Nanobody variants against a ChrR-like cupin domain

The target is a ChrR-like cupin domain-containing protein from Pseudomonadota: MMTAIDRQHSGSHRIDTTLNDWQETGSPGFWMKPIFKDSQTGVSTALMKIDPGAYTPDHAHDQLEEIYVLDGDFYDAEHSYGPGHYCQRAIGAMHEAGSKGGCTMLLMYRR

The starting nanobody, numbered sequentially rather than by an antibody scheme: QVQLVESGGGLVQPGRSLRLSCAASGYSLRRSIVAWYRQAPGKQRELVASIASKGTTYYADSVKGRFTISRDNGKNTVYLQMNSLKPEDTAVYYCNVHAFLYWGQGTQVTVSS

In silico complex, binder last:
């Protein structure tokens, strides 16, 4: 089931994201599995999947965005990122993203 | 704190219109992708429409031609104009920014004879 870890939990928690469904985001072809969220601080973690050929135009976030590529490749206006590559976007940085062959990544928002 | 407040839902007859509003505080919608989702009882939440910062829109096939998403950056608000409503549009409608992080409490739309 789709259940993200809430900031109020104590101890150690385990989520098997292979049992959760991908959820459609507001960008066609971009899907997410939430892992952790704290809506009070904006801190969150999710898996993201980009379908082959998907593209989202310029946007920005109010938080530091960190991306670690697990599989496939994605691009923005300046770079291409493959497995093991890390992307950090400063607060408010405008960016676009797309993938030719599809991509899976770990996505984190921090303050 | 970030808050999203949906309004404009209600009970209407098929073929009628409603306009939903999503007003944000503590978060600027201007540079965000803002989305409307809906969830009917016993069903998964589904994407209805989205609008990007520069105005590009997306619509689910089930609502194309009937629903229009728009943005008023001066009021930090996003709208969903819902025309030609059908019983299958009955759901709680949620606005969302920042992917799955920030959600409103939802507004009920019921389309019934």
């Amino acid at each position: 089931m789709m259940t993200a870890i809430d900031r109020q939990h104590s101890g150690s928690h385990r989520i098997d994201t292979t049992l959760n469904d991908w959820q459609e985001t507001g960008s066609p072809g971009f899907w997410m599995k939430p892992i952790f969220k704290d809506s009070q601080t904006g801190v969150s973690t999710a898996l993201m999947k980009i379908d082959p050929g998907a593209y989202t135009p310029d946007h920005a976030h109010d938080q530091l965005e960190e991306i670690y590529v697990l599989d496939g490749d994605f691009y923005d206006a300046e770079h291409s990122y493959g497995p093991g590559h890390y992307c950090q976007r400063a607060i408010g940085a405008m960016h676009e993203a797309g993938s030719k062959g599809g991509c899976t990544m770990l996505l984190m928002y921090r303050r | 704190q970030v808050q999203l407040v949906e309004s404009g839902g209600g009970l209407v007859q098929p073929g009628r219109s409603l306009r939903l509003s999503c007003a944000a505080s503590g978060y600027s919608l201007r540079r965000s992708i803002v989305a409307w989702y809906r969830q009917a009882p016993g069903k998964q939440r589904e994407l209805v429409a989205s609008i990007a910062s520069k105005g590009t829109t997306y619509y689910a096939d089930s609502v194309k031609g009937r629903f229009t998403i728009s943005r008023d950056n001066g009021k930090n608000t996003v709208y969903l104009q819902m025309n030609s409503l059908k019983p299958e549009d009955t759901a709680v409608y949620y606005c969302n920014v920042h992917a799955f992080l920030y959600w409103g409490q939802g507004t009920q739309v019921t389309v019934s004879s």

Every structure and outcome here comes from computation, and none from a binding measurement.

1. Binder His98, in CDR3, hydrogen-bonds to target Gln63 and rests against Tyr109. What does His98Phe do? It is predicted to be advantageous and becomes the running best. The pose shifts, and Phe98 lies against target Thr25, Ser27, Phe30, Met48 and His59. A nonpolar ring probably suits this partly hydrophobic pocket better than a polar imidazole.

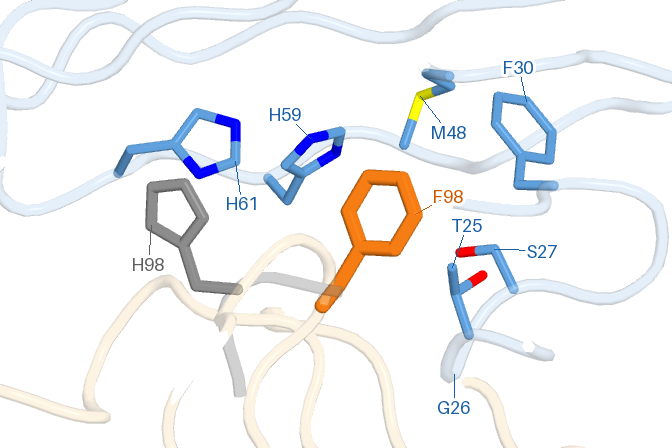
His98Phe near target Phe30, Met48 and His59, with the old binder laid onto the new pose, the old side chain gray, the new one orange and target residues blue. In every panel, a dashed line is a polar contact in that particular model; some don't hold up in repeat predictions, and the text doesn't count them.

2. Binder Ser32 grazes target Ala60, while binder Leu101 contacts target Met32, Pro34, Lys37, Ser44 and Ala46. How does Ser32Tyr + Leu101Trp fare? The pair is computed to be highly unfavorable. Tyr32 hydrogen-bonds to the backbone of target Asp62, but binder Tyr27 and Ser28 lose their bonds to that residue, and Trp101 retains only target Met32 and Pro34. Either bulky ring may disturb the fit.

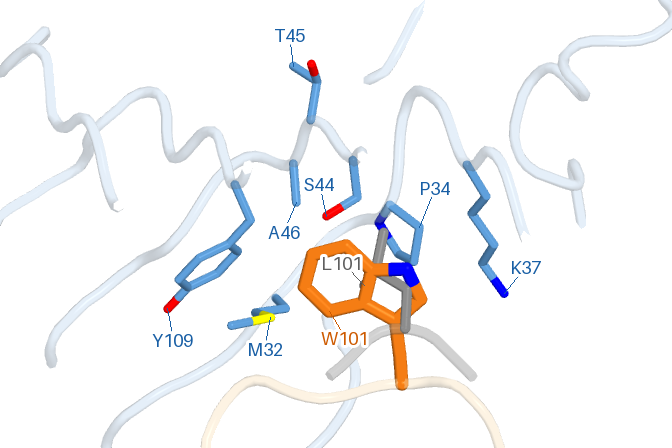
Leu101Trp beside target Met32, Pro34, Lys37 and Ser44.

3. What follows from Ala35Val + Tyr58Arg, when the alanine lightly brushes target Gly26 and the tyrosine leans on target Pro28? The mutations are predicted to be tolerated, with no clear change, so the running best stays. Val35 meets Gly26 more fully, Arg58 scarcely reaches Pro28, and binder Leu47 and Ser50 lose hydrogen bonds to the target. Gains and losses may cancel.

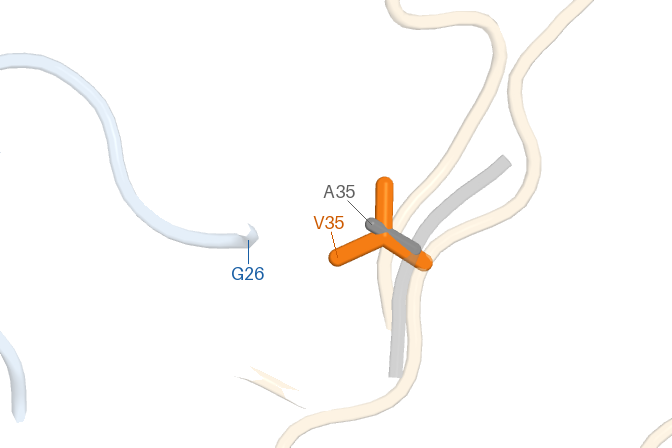
Ala35Val next to target Gly26.

4. Binder Phe98 occupies the pocket by target Phe30 and His59, and binder Leu101 covers the patch around target Pro34 and Lys37. What is the effect of Phe98Trp + Leu101Met? It is expected to hurt. Trp98 hydrogen-bonds to target Tyr109, but Met101 misses Lys37, and binder Tyr102 loses its bonds to the target backbone at Asp38 and Gly42. One or both replacements may displace the end of CDR3.

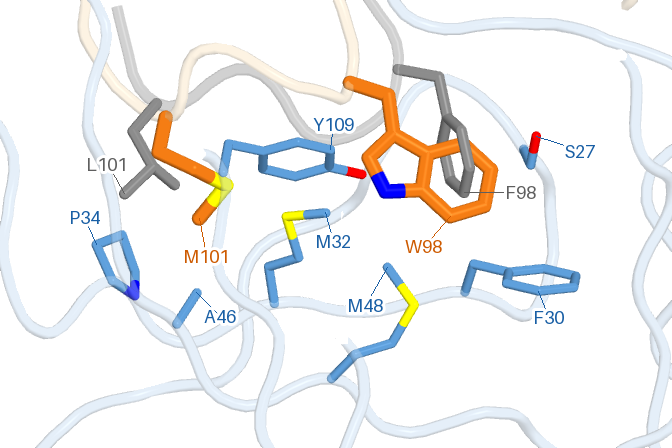
Phe98Trp + Leu101Met among target Phe30, Met32, Pro34 and Tyr109.

5. In CDR1, binder Tyr27 touches target Asp62 and bonds to its backbone, whereas binder Phe100 has no lasting target contact. What does Tyr27Asn + Phe100Ala bring? The pair is predicted to strengthen binding, and both mutations are carried forward. Asn27 hydrogen-bonds to Asp62 and the backbone of binder Leu101 bonds to target Lys37, although binder Ser28 and Tyr102 give up bonds. A compact amide may suit the acidic Asp62, or removing an idle ring may let CDR3 settle; this round cannot separate the two.

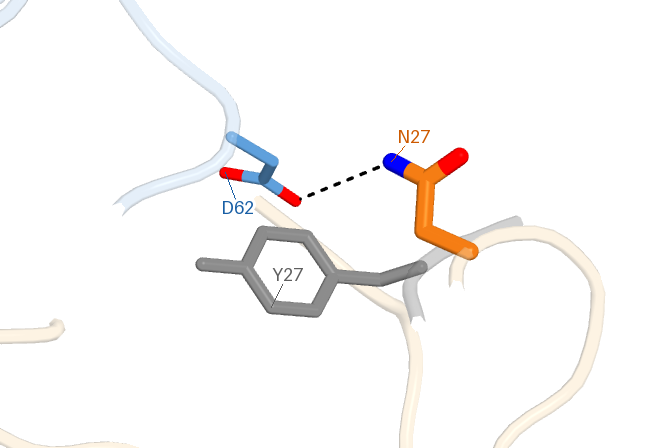
Tyr27Asn by target Asp62, with the old binder laid onto the new pose.

6. Binder Asn27 now bonds to target Asp62, and binder Ile33 sits against target His59. How does Asn27Tyr + Ile33Leu compare? It is computed to be unfavorable. Tyr27 returns to the Asp62 backbone, and Leu33 leaves His59 for target Gly26 and Pro57. Either change could be responsible, and a salt bridge gained between binder Lys54 and target Asp58 does not compensate.

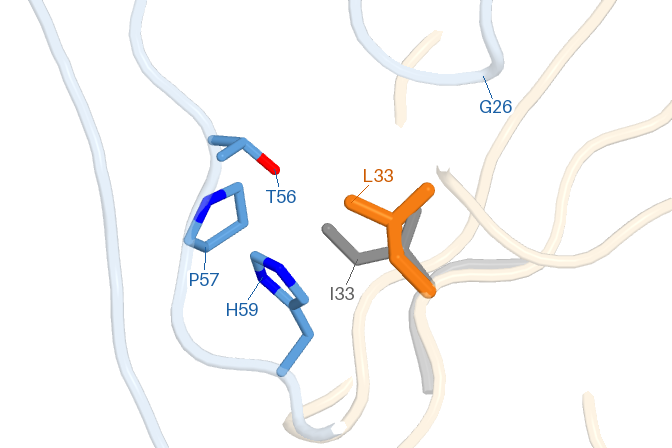
Ile33Leu near target Gly26, Pro57 and His59.

7. Binder Ala99 touches target Tyr109, while binder Tyr102 lies along target Lys37 to Ser39 and Gly42, bonding to the backbone of Asp38 and Val43. What happens with Ala99Leu + Tyr102Pro? The pair is expected to help, and both mutations join the running best. Pro102 makes no persistent contact, but Leu99 reaches target Thr25, Met32, Met48, Leu107 and Tyr109. Filling this largely hydrophobic pocket plausibly outweighs the lost tyrosine contacts.

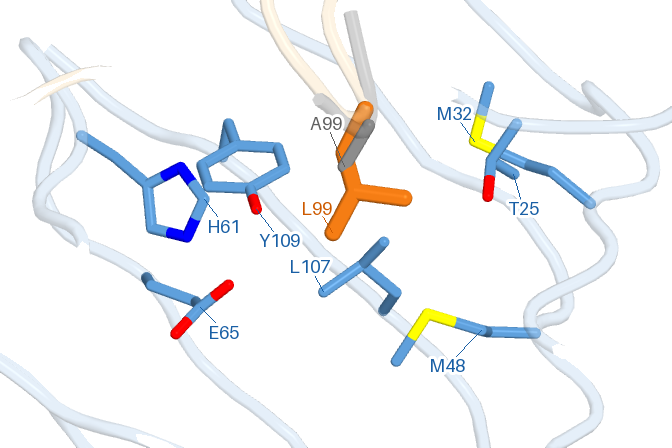
Ala99Leu among target Met32, Met48, Leu107 and Tyr109.

8. With binder Ile33 against target His59 and binder Leu99 in that pocket, what does Ile33Leu + Leu99Ala do? It is predicted to be severely damaging. Leu33 keeps His59 and adds target Gly26, while Ala99 only skims target Met32. The emptied pocket seems the likelier cause, though Leu33 may contribute.

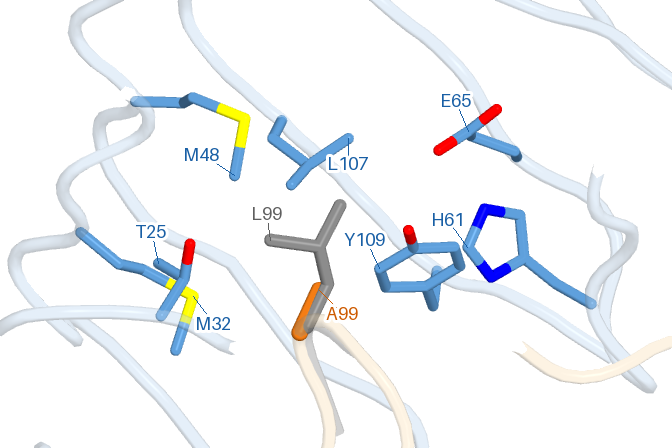
Leu99Ala with target Met32, Met48, Leu107 and Tyr109.

9. Binder Asn27 bonds to target Asp62, and binder Phe98 contacts target Thr25 to Ser27, Phe30 and His59. What about Asn27Glu + Phe98Leu? Binding is predicted to weaken sharply, and the nanobody cannot be placed reliably, so there are no new contacts to read. Glutamate might repel Asp62, and leucine might be a poor substitute for a flat ring.

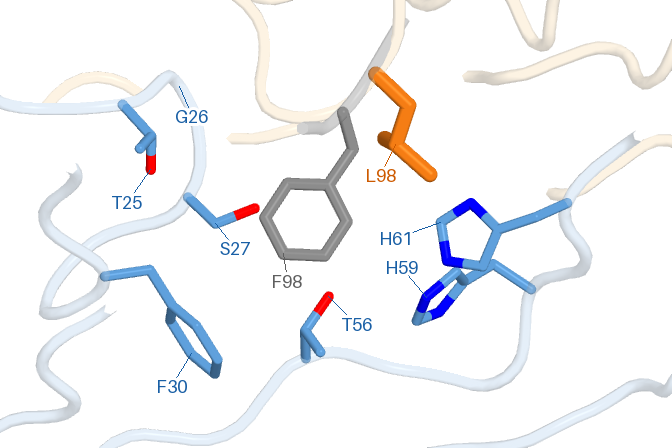
Phe98Leu near target Thr25, Phe30 and His59.

10. Binder Pro102 has no consistent partner on the target. What comes of reverting it with Pro102Tyr? The mutation is predicted to be tolerated but neutral, and proline stays. Tyr102 touches target Lys37, Asp38 and Ser39 and hydrogen-bonds to the backbone there, apparently to little net benefit. Since either residue serves, the gain in round 7 can be traced to Leu99.

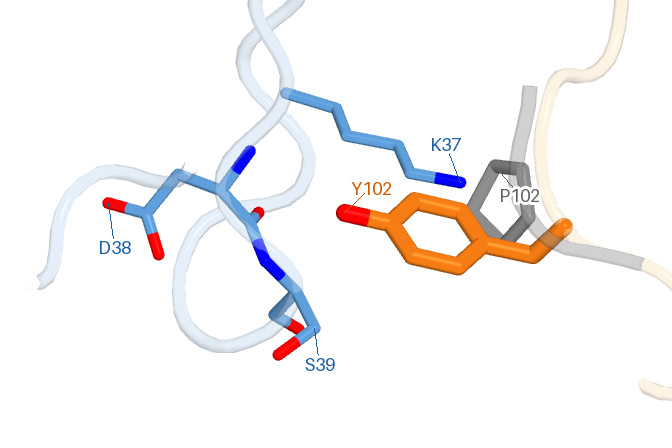
Pro102Tyr alongside target Lys37, Asp38 and Ser39.

11. The ring of binder Phe98 rests against target Phe30, His59 and the loop from Thr25 to Ser27. How does Phe98Asn fare on its own? It is computed to be strongly unfavorable, and no dependable pose emerges. A small polar amide probably cannot replace the broad nonpolar surface of the ring.

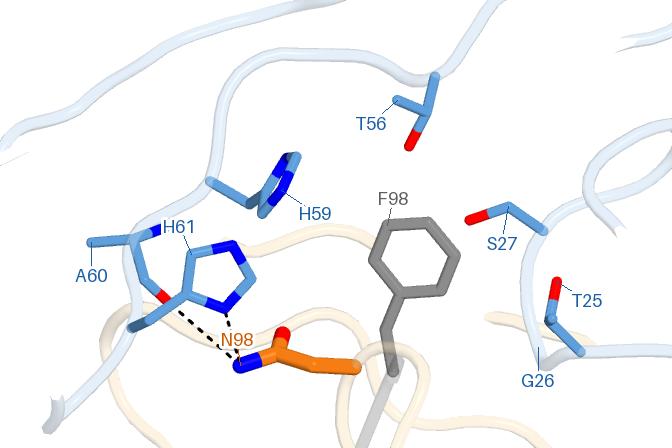
Phe98Asn near target Thr25, Gly26, Ser27 and His59.

12. Binder Ala100 makes only glancing contact with target Met32. What does Ala100Val change? It is predicted to be tolerated, with little difference either way, and alanine is kept. Val100 finds no regular partner on the target, which suggests that this side chain lies outside the working interface.

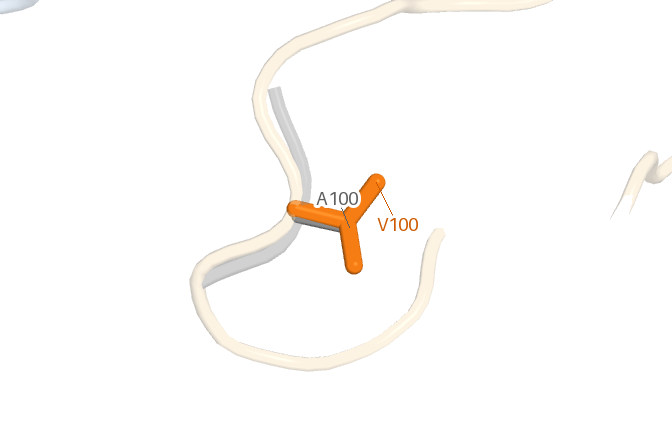
Ala100Val, with no target residue close enough to draw.

13. In CDR2, binder Ser50 hydrogen-bonds to the backbone of target Gly26. What is the result of Ser50His? This mutation is expected to hurt badly, and the binder's position becomes uncertain. Serine's short hydroxyl group can approach a backbone closely, and an imidazole probably lacks the room to do the same here.

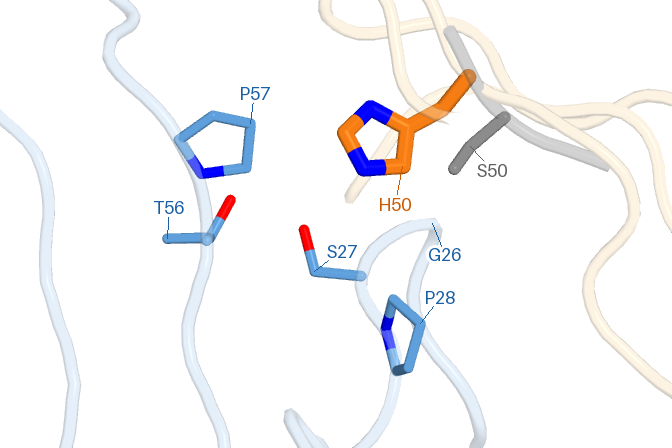
Ser50His beside target Gly26, Ser27 and Pro28.

14. Binder Ile33 contacts target His59, and binder Leu99 nestles among target Met32, Met48 and Leu107. Where does Ile33Asn + Leu99Trp lead? The pair is predicted to be very damaging and yields no trustworthy pose. Tryptophan may overfill the pocket, asparagine may forfeit a nonpolar contact, or both.

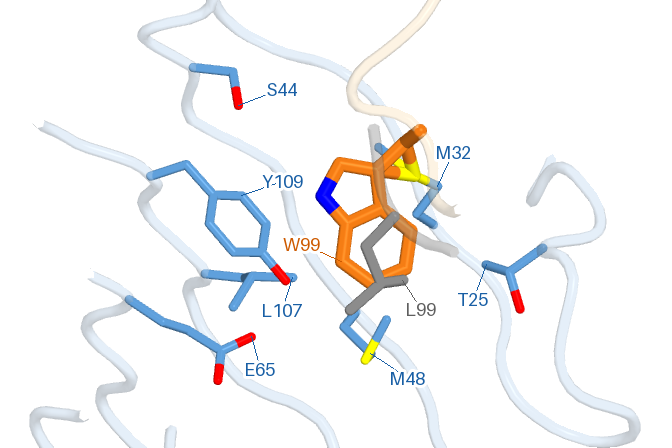
Leu99Trp among target Met32, Met48, Leu107 and Tyr109.

15. Binder Arg31 shares a backbone hydrogen bond with target Ala60, touches Met94 and bonds to the Gly92 backbone; binder Ser53 bonds to the backbone of target Asp58. What does Arg31Pro + Ser53Arg do? It is predicted to weaken binding greatly, leaving the complex poorly defined. Proline restricts the backbone and lacks an amide hydrogen, while arginine is far longer than serine, so either might disrupt these bonds.

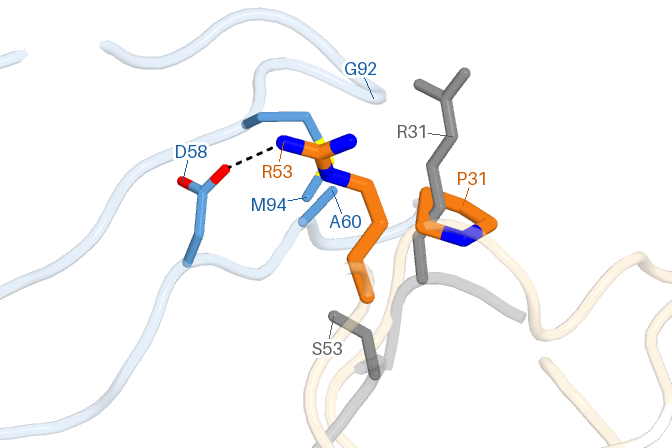
Arg31Pro + Ser53Arg near target Asp58, Ala60, Gly92 and Met94.

16. Binder Leu99 touches target Thr25, Met32, Met48, Leu107 and Tyr109. How does its isomer perform in Leu99Ile? The swap is computed to be highly unfavorable. Ile99 keeps most of those neighbors, trading Thr25 for target His61, but binder Leu101 loses target Met32, Pro34 and Lys37. Branching closer to the backbone may shift CDR3 and lift Leu101 from its patch.

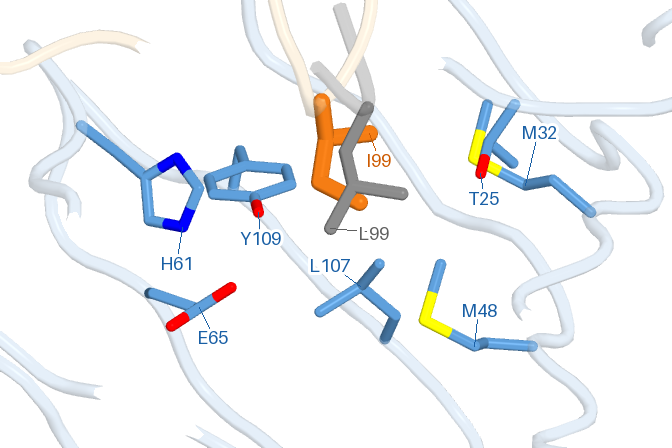
Leu99Ile with target Thr25, Met32, Met48 and His61.

17. Binder Ala35 just reaches target Gly26, and binder Phe98 lies against the same loop as well as target Phe30 and His59. What is the effect of Ala35Thr + Phe98Leu? It is expected to hurt severely, with no reliable pose to inspect. Leu98 also appears in round 9, which casts suspicion on the loss of the ring, though neither round tests it alone.

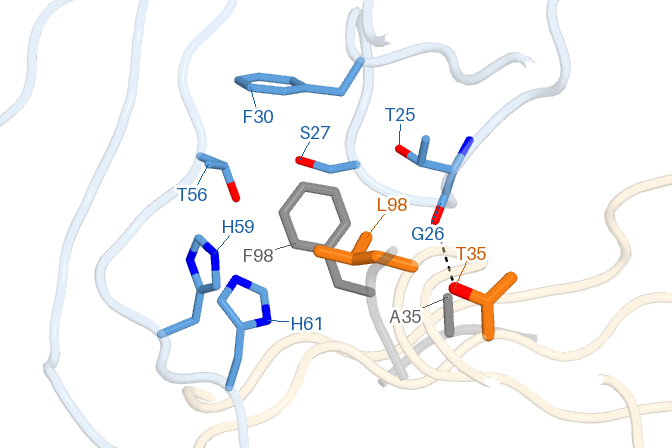
Ala35Thr + Phe98Leu near target Gly26, Phe30 and His59.

18. Binder Ser50 bonds to the backbone of target Gly26, and binder Ala52 brushes target Pro57. How does Ser50Phe + Ala52Asp turn out? The pair is predicted to be severely damaging, and the binding arrangement is unresolved. A ring at position 50 may again crowd the target loop, and aspartate may bring an unpaired charge into the interface.

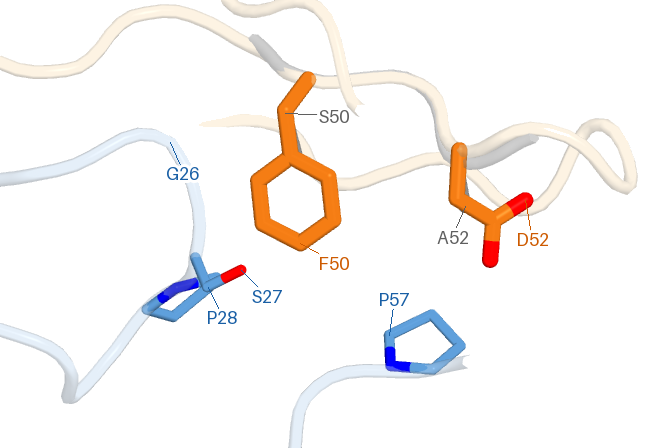
Ser50Phe + Ala52Asp, laid onto the earlier design's pose, by target Gly26, Pro28 and Pro57.

19. Binder Phe98 contacts target Phe30 and His59, while binder Leu99 reaches target Met32, Met48 and Leu107. What happens with Phe98Trp + Leu99Ala? The combination is computed to be very unfavorable. Trp98 hydrogen-bonds to target Thr25, Gly26 and Ser27 and spreads into the leucine's pocket, while Ala99 touches only Thr25. As in round 16, binder Leu101 loses target Met32, Pro34 and Lys37, suggesting that one well-connected residue cannot make up for the fit of the whole loop.

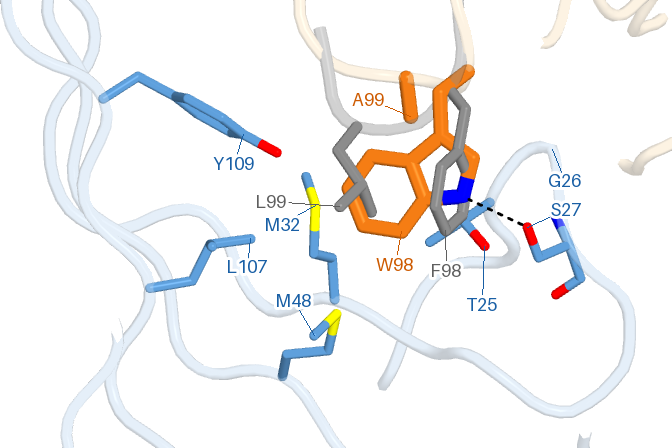
Phe98Trp + Leu99Ala among target Thr25, Ser27, Met32, Met48 and Leu107.

The best design overall is that of round 7, carrying Tyr27Asn + His98Phe + Ala99Leu + Phe100Ala + Tyr102Pro. It is computed to be far more favorable than the start, and its interface is modelled with confidence.

Its sequence is: QVQLVESGGGLVQPGRSLRLSCAASGNSLRRSIVAWYRQAPGKQRELVASIASKGTTYYADSVKGRFTISRDNGKNTVYLQMNSLKPEDTAVYYCNVFLALPWGQGTQVTVSS

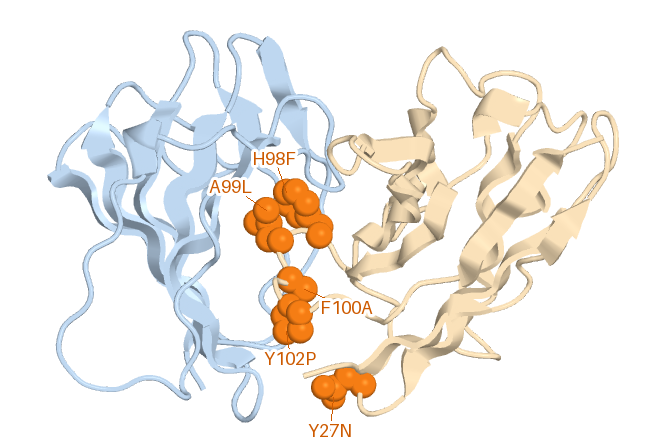
The final complex, with the target pale blue, the binder pale orange and the side chains that differ from the start as orange spheres.

Against this target, the predictions favor a closely fitted hydrophobic CDR3. That means phenylalanine at binder position 98, against target Phe30 and His59, and leucine at 99, in the pocket lined by target Met32, Met48, Leu107 and Tyr109. Binder Leu101 extends this surface over target Pro34 and Lys37, and variants that loosen its contacts fare poorly. Binder positions 100 and 102 are more permissive, accepting alanine or valine and proline or tyrosine, respectively.

Around that core, the predictions favor a small hydrogen-bonding serine at binder position 50, facing target Gly26. The best design also pairs binder Asn27, Arg31, Ile33 and Ser53 with target Asp62, Ala60, His59 and Asp58, respectively, although these positions are varied only alongside others. The clearest things to avoid are a small polar residue such as asparagine at 98, isoleucine at 99 and a ring at 50. Paired mutations also argue against leucine or tryptophan at 98 and alanine or tryptophan at 99. Throughout, the predictions reward side chains that fit without costing their neighbors contact with the target.